Reshaping a Minibinder Against a Mycolicibacterium Helix-Turn-Helix Protein

The surface covered by the binder was a largely hydrophobic patch on the helices of a helix-turn-helix protein from Mycolicibacterium, bordered by loops and polar side chains. All structures and outcomes were computed rather than measured, with the effect of each change judged by how a structure prediction model scored the interface.

The target sequence was: MVRVPLSPEQIRAGQRLGALIRTARAGRAPDEIARAAGISPETLRKIEVGRMPSPSFGTVVGLCEALGLPLQQAVEVWRGDGDEQIAI

The 63-residue minibinder began as: SDAEIERLIDEISFSEFMEYLNRYEKKAAKEGRTIEDLFEKPFDMSREGIVKLLKEILEFLNQ

Predicted starting complex, target first:
Amino acid sequence: MVRVPLSPEQIRAGQRLGALIRTARAGRAPDEIARAAGISPETLRKIEVGRMPSPSFGTVVGLCEALGLPLQQAVEVWRGDGDEQIAI
Amino acid sequence: SDAEIERLIDEISFSEFMEYLNRYEKKAAKEGRTIEDLFEKPFDMSREGIVKLLKEILEFLNQ
């Protein structure tokens, strides 16, 4: 099954999501977070730097759980809702 | 069914989940509702909680 290509906006959203994940991980070991989320450390690195902007839904949930992030925050960052408030 | 929803958690991408959520929000807005109702506080991040979330979205979209 071939997935629909991501739009430029979706790629940017995934980059914001990756940045959120990296910030939430802070100084914690990437190997530990990746293990808790059920992915490889290389996959985590790709997600954090935006090279994998749309990981599976289950992967995002697992990362949020491992990092103590509410899923709603990932939704807000993907959509850019916080940036809209600042622009006013 | 719940079993079908469980499989979707790992099969759909986050961008696809966001497309479902955006469609939910657009349809719900016609009824004066928001997505805030989906994200109860505290939100249940367990598999059961995620199944409940996806099930609610997809059932509403099929109405």

Each step altered the template, meaning the best design so far. Substituted residues always belong to the binder, and their contact partners to the target.

The first step combined Met18Lys and Leu54Ile. Met18, in the binder's second helix, lay against target Val75, Trp78 and Arg79, while Leu54, in the fourth, touched Phe57. Predicted affinity was far lower. The model could not place the binder with confidence, so contacts offered no explanation, although a lysine near Arg79 might have been repelled.

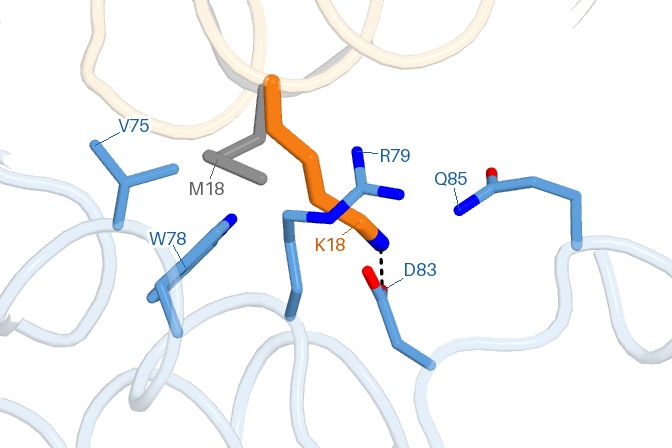
Met18Lys is shown near target Val75, Trp78 and Arg79, with the old side chain gray, the new one orange and target residues blue. Throughout, dashed lines are the polar contacts of just the one model drawn; a bond that most other predictions lack is treated as absent in the text.

Phe39Arg and Phe43Gln replaced rings in the third helix and the following loop. Both had touched target Leu71, and Phe39 also reached Gln72. The variant ranked worse. Neither polar replacement held a steady contact, suggesting that Leu71 had lost useful hydrophobic cover.

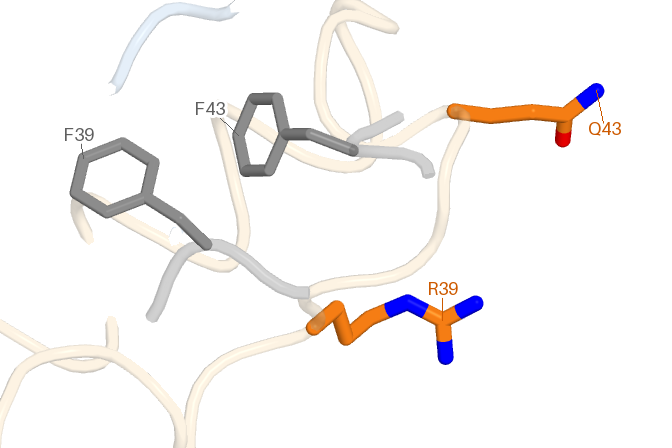
Phe39Arg and Phe43Gln are shown with the old binder laid onto the new pose.

Phe17Trp enlarged a second-helix ring resting on target Phe57, and Leu53Phe changed a fourth-helix residue that grazed Phe57 and Leu71. The modelled interaction became much weaker. Trp17 added target Val75 and Phe53 settled against Leu71, but binder Phe14 lost Ala74. The extra bulk may have disturbed the neighboring packing.

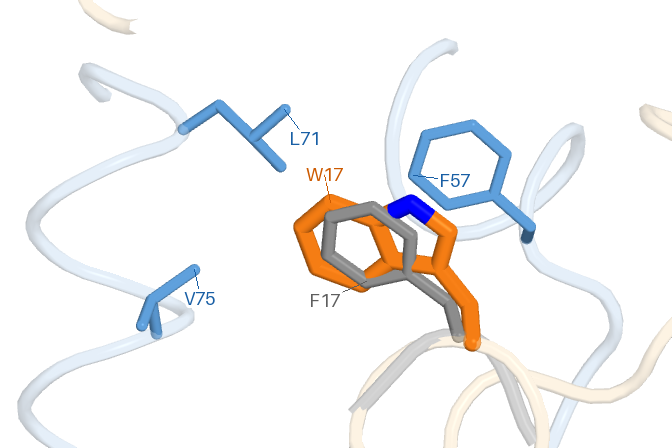
Phe17Trp is shown with target Phe57, Leu71 and Val75.

Next, Phe43Arg and Leu54Asn put polar groups where the binder had met target Leu71 and Phe57, respectively. This pair was inferior by the score. Arg43 found no stable partner and Asn54 only brushed Phe57. Binder Ile9 also lost its backbone hydrogen bond to Gly58, and Met45 left Cys64, hinting at a wider loosening.

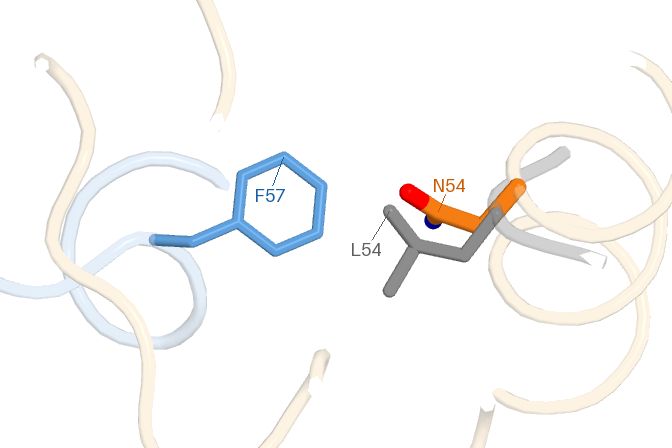
Leu54Asn is shown beside target Phe57.

Phe14Thr and Phe17Ile removed two rings from the second helix. Phe14 had occupied a pocket formed by target Leu17, Phe57, Val60, Ala74 and Trp78, while Phe17 touched Phe57. The substitutions were predicted to weaken binding. Ile17 kept its contact, but Thr14 retained only Trp78 from the pocket, and its new hydrogen bonds to Ser54 and Pro55 apparently could not compensate.

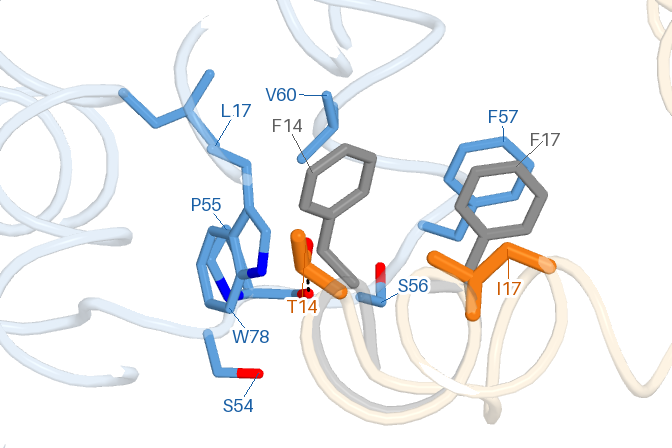
Phe14Thr and Phe17Ile are shown among target Leu17, Ser54, Pro55, Phe57, Val60 and Trp78.

Met45Asn altered a loop residue lying on target Val61, Cys64 and Leu71, and Ile50Gly removed a fourth-helix side chain touching Phe57 and Val61. The design ranked better and became the template. Asn45 hydrogen-bonded to the backbone of Leu69 and Leu71, Gly50 made little contact, and binder Ile9 settled against Gly58. An amide suits exposed backbone, and glycine may have allowed a closer approach, but their contributions were not separated.

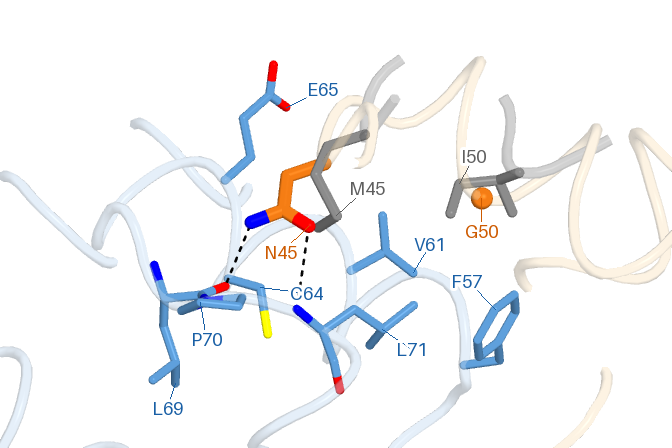
Met45Asn and Ile50Gly are shown with target Phe57, Val61, Cys64, Leu69 and Leu71.

On this template, Phe14Tyr added a hydroxyl to the ring in the pocket, and Ser46Leu changed a loop residue that skimmed target Val61 and Glu65. Predicted affinity was lower. Tyr14 kept the pocket contacts and bonded to the Val75 backbone, while Leu46 lay against Val61, Cys64 and Glu65. However, binder Asn45 lost both hydrogen bonds, which may have outweighed these gains.

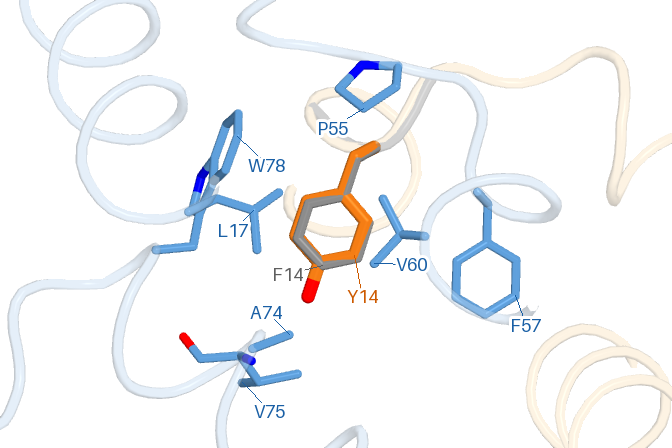
Phe14Tyr is shown among target Leu17, Phe57, Val60, Val75 and Trp78.

Glu16Gln, Phe17Ile and Met18Phe changed consecutive residues of the second helix. Glu16 had formed a salt bridge with target Arg3, Phe17 touched Phe57, and Met18 spanned Val75, Trp78 and Arg79. The result ranked far worse. The salt bridge vanished, Phe18 missed Val75, and binder Ile12 and Leu54 left Phe57, although Ile17 stayed on it. Lost charge pairing and altered packing could both have contributed.

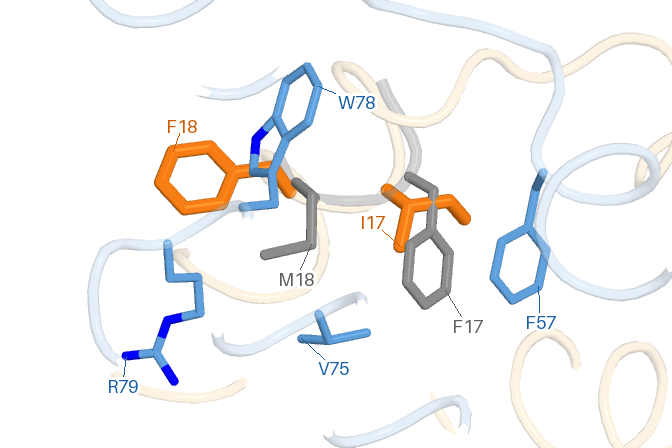
Met18Phe and Phe17Ile are shown with target Phe57, Val75, Trp78 and Arg79.

Met18Phe then appeared with Asp10Phe and Leu53Tyr. Asp10, in the first helix, had only grazed target Ser56 and Gly58, as Leu53 had Phe57 and Leu71. By the score, the variant was greatly inferior. Phe10 reached Gly58 and Phe18 kept methionine's partners, but Tyr53 had no steady contact and binder Asn22 lost a hydrogen bond to Arg79. These modest changes did not readily explain so large a fall.

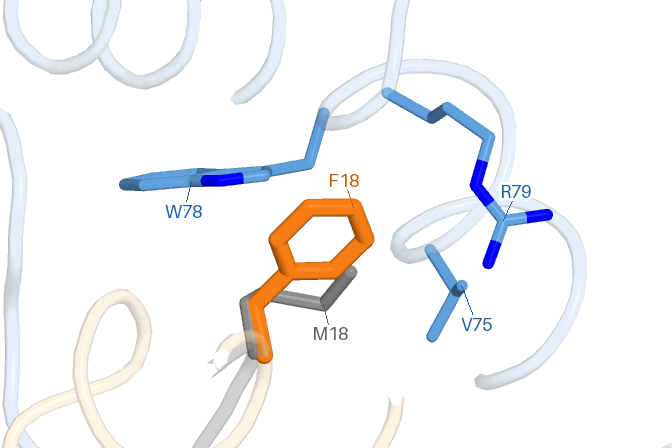
Met18Phe is shown beside target Val75, Trp78 and Arg79.

Ile12Leu, in the loop after the first helix, was paired with Phe17Trp. Both original side chains rested on target Phe57. The modelled interaction weakened. Leu12 kept the backbone hydrogen bond to Phe57 but lost the packing, and binder Leu54 also lost that contact. Trp17 again reached Val75 while binder Phe14 lost Ala74, suggesting that the larger ring crowded its neighbors.

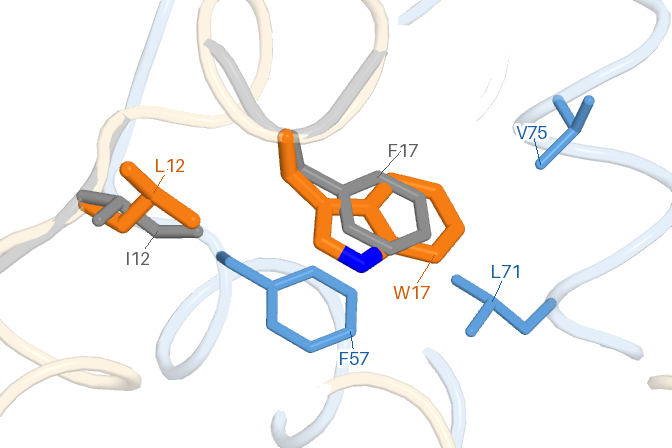
Phe17Trp and Ile12Leu are shown with target Phe57, Leu71 and Val75.

Phe14Leu and Phe39Leu shrank the ring in the pocket and the ring on target Leu71 and Gln72. This design ranked worse than the template. Leu14 held Val60 and Trp78 but no longer reached Leu17, Phe57 or Ala74. Leu39 traded Leu71 for Val75, and binder Asn45 lost its bond to Leu71. Hydrophobic character alone seemed insufficient without the matching shape.

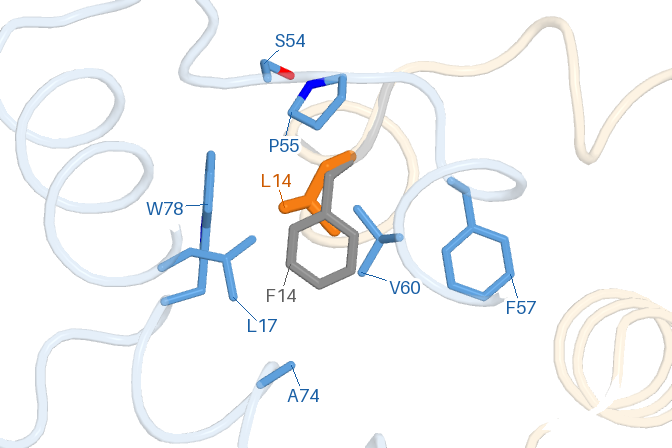
Phe14Leu is shown among target Leu17, Phe57, Val60, Ala74 and Trp78.

Glu19Asp shortened a second-helix residue hydrogen-bonded to target Gln10, and Asn45His replaced the amide bonded to the Leu69 and Leu71 backbone. Together they lowered predicted affinity. Asp19 had no lasting partner and His45 merely leaned on Pro70, probably because the lost hydrogen bonds depended on side-chain length and geometry.

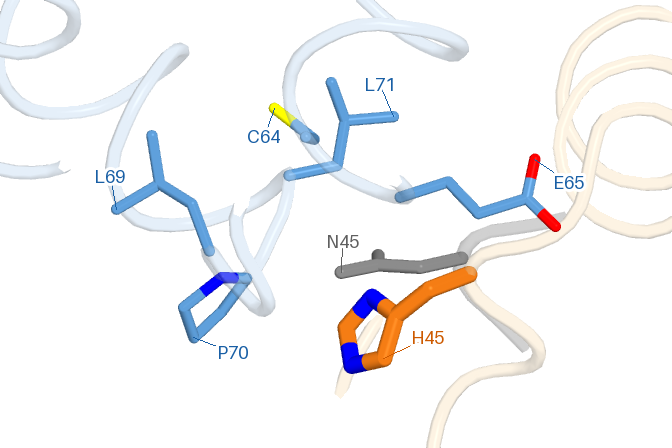
Asn45His is shown with target Leu69, Pro70 and Leu71.

The next step joined Ser15Asn, Leu21Gly and Phe39Leu. In the second helix, Ser15 had bonded to target Ser54 and touched Trp78, and Leu21 lay on Val75; Phe39 covered Leu71 and Gln72. The combination was inferior by the score. Asn15 added Leu6 and Gln10 and Leu39 added Val75, but Gly21 only brushed Arg79. Glycine may have destabilized the helix, or the missing ring at position 39 may have mattered.

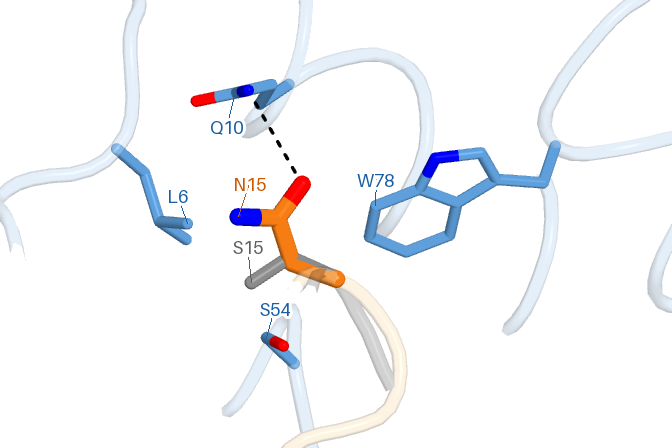
Ser15Asn is shown with target Leu6, Gln10, Ser54 and Trp78.

Asp10Ser, Phe14Met and Glu25Ala changed a residue skimming target Ser56 and Gly58, the pocket ring, and a second-helix salt bridge to Arg79. Predicted affinity was essentially unchanged, and the template was kept. Ser10 remained peripheral, Met14 packed only against Val60 and Trp78, and the salt bridge disappeared as binder Ile35 met Arg79. Flexible methionine may have filled the pocket adequately, unless the other substitutions masked a cost.

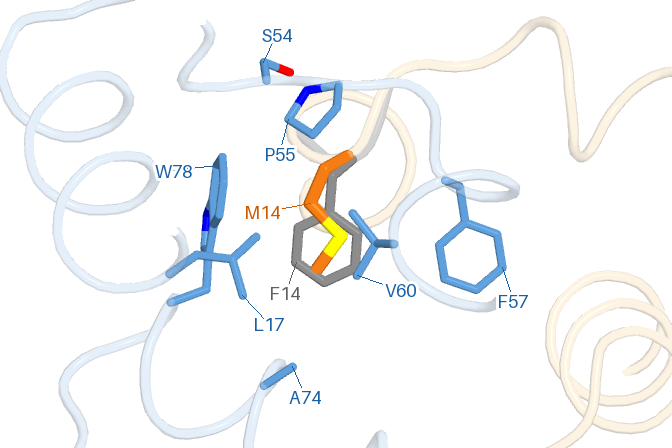
Phe14Met is shown among target Leu17, Phe57, Val60, Ala74 and Trp78.

Phe17Tyr, Leu21Phe and Phe39Met followed. Phe17 had touched target Phe57, Leu21 had touched Val75, and Phe39 had covered Leu71 and Gln72. The set was predicted to weaken binding. Tyr17 and Phe21 kept their partners, whereas Met39 made no steady contact and binder Asn22 lost its bond to Arg79. Those losses were plausible causes.

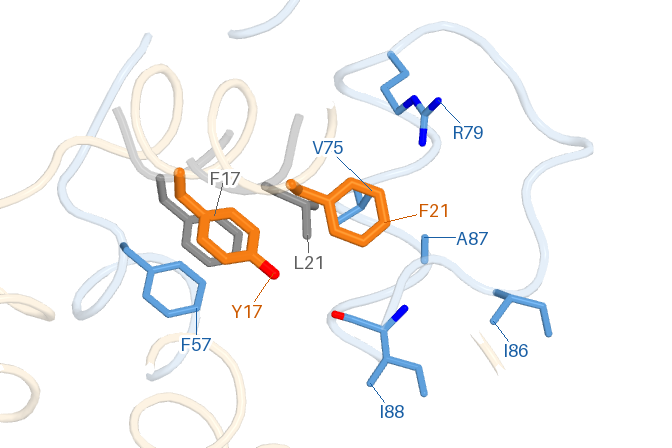
Leu21Phe and Phe17Tyr are shown with target Phe57, Val75 and Arg79.

Ser13Leu and Ser46Asn altered two loops. Ser13 had hydrogen-bonded to target Ser54, while Ser46 scarcely reached Val61 and Glu65. The pair was superior by the score and was carried forward. Leu13 lay against Arg3 and Asn46 against Glu65, while binder Phe39 gained Val75 and Phe43 left Leu71. New packing at the margins, perhaps along the aliphatic part of Arg3, apparently outweighed the losses.

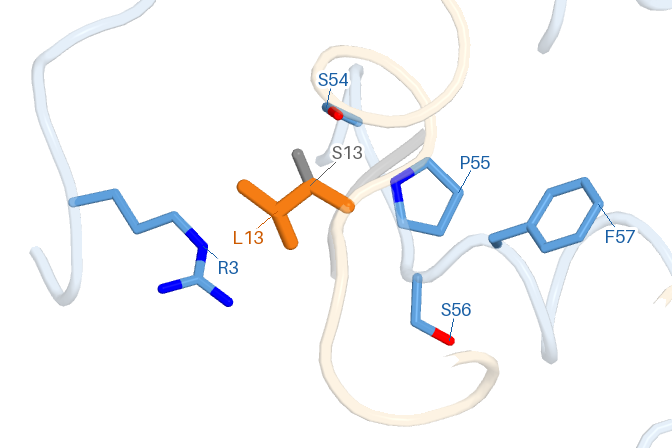
Ser13Leu is shown with target Arg3 and Ser54.

Glu16Tyr replaced the salt-bridge partner of target Arg3, and Gly50Pro changed the glycine that grazed Phe57 and Val61. The modelled interaction became far weaker. Pro50 pressed against Phe57 and Gly58, the binder shifted, and its residues 11, 13 and 16 all lost Arg3. Either the missing charge or a proline distorting the fourth helix could have driven the change.

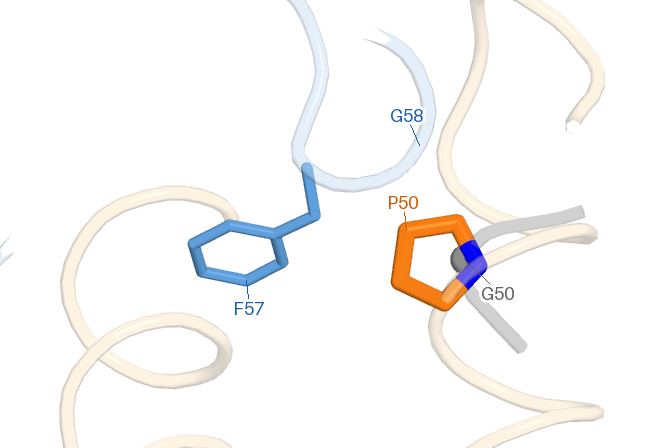
Gly50Pro is shown near target Phe57 and Gly58, with the old binder laid onto the new pose.

Ile9Met, Ser15Asn and Met18Asn were then combined. Ile9, in the first helix, had touched target Phe57 and Gly58; Ser15 met Ser54 and Trp78; and Met18 spanned Val75, Trp78 and Arg79. Predicted affinity was higher, and all three were kept. Met9 extended to Val61, and Asn15 added Leu6 while preserving the bonds to Ser54. Asn18 touched only Trp78, but binder Phe14 and Asn22 gained hydrogen bonds to Ser54 and Arg79, respectively. A compact residue at 18 may have let its neighbors settle, though no single substitution could be credited.

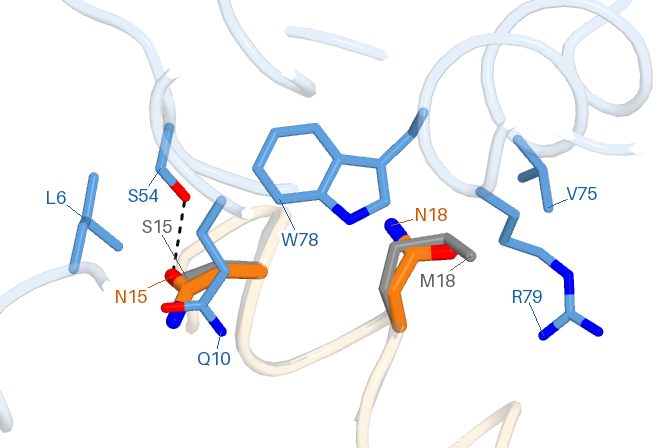
Ser15Asn and Met18Asn are shown with target Leu6, Ser54, Val75, Trp78 and Arg79.

This design was the best overall, ranking far better than the start with a confidently predicted interface. It carried Ile9Met, Ser13Leu, Ser15Asn, Met18Asn, Met45Asn, Ser46Asn and Ile50Gly.

Its sequence was: SDAEIERLMDEILFNEFNEYLNRYEKKAAKEGRTIEDLFEKPFDNNREGGVKLLKEILEFLNQ

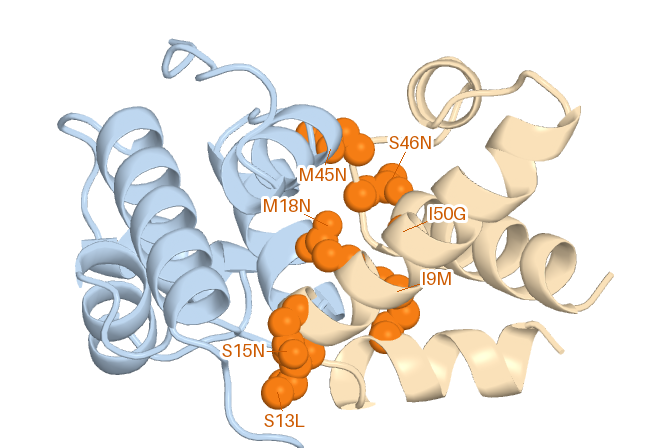
The final complex is shown with the target pale blue, the binder pale orange and the side chains that differ from the start as orange spheres.

The predictions favored a hydrophobic center, with binder Met9, Ile12, Phe17 and Leu54 around target Phe57, Phe14 in the pocket beside Trp78, and Phe39 against Gln72 and Val75. Methionine was the only alternative at 14 to appear without a loss in rank. Around this center, they favored Leu13 and acidic Glu16 against target Arg3, a small hydrogen-bonding residue at 15 for Ser54, Asn45 for the Leu69 and Leu71 backbone, and Asn46 beside Glu65. Compact asparagine at 18 and glycine at 50 completed the preferred arrangement.

The predictions disfavored designs with larger rings at binder positions 17 or 53, lysine or phenylalanine at 18, polar replacements at 39, 43 or 54, an uncharged residue at 16, or proline at 50. Because substitutions always came in groups, each preference remained an inference. Added contacts often accompanied a worse rank, and extra bulk was generally disfavored when existing packing or hydrogen bonds were lost along with it.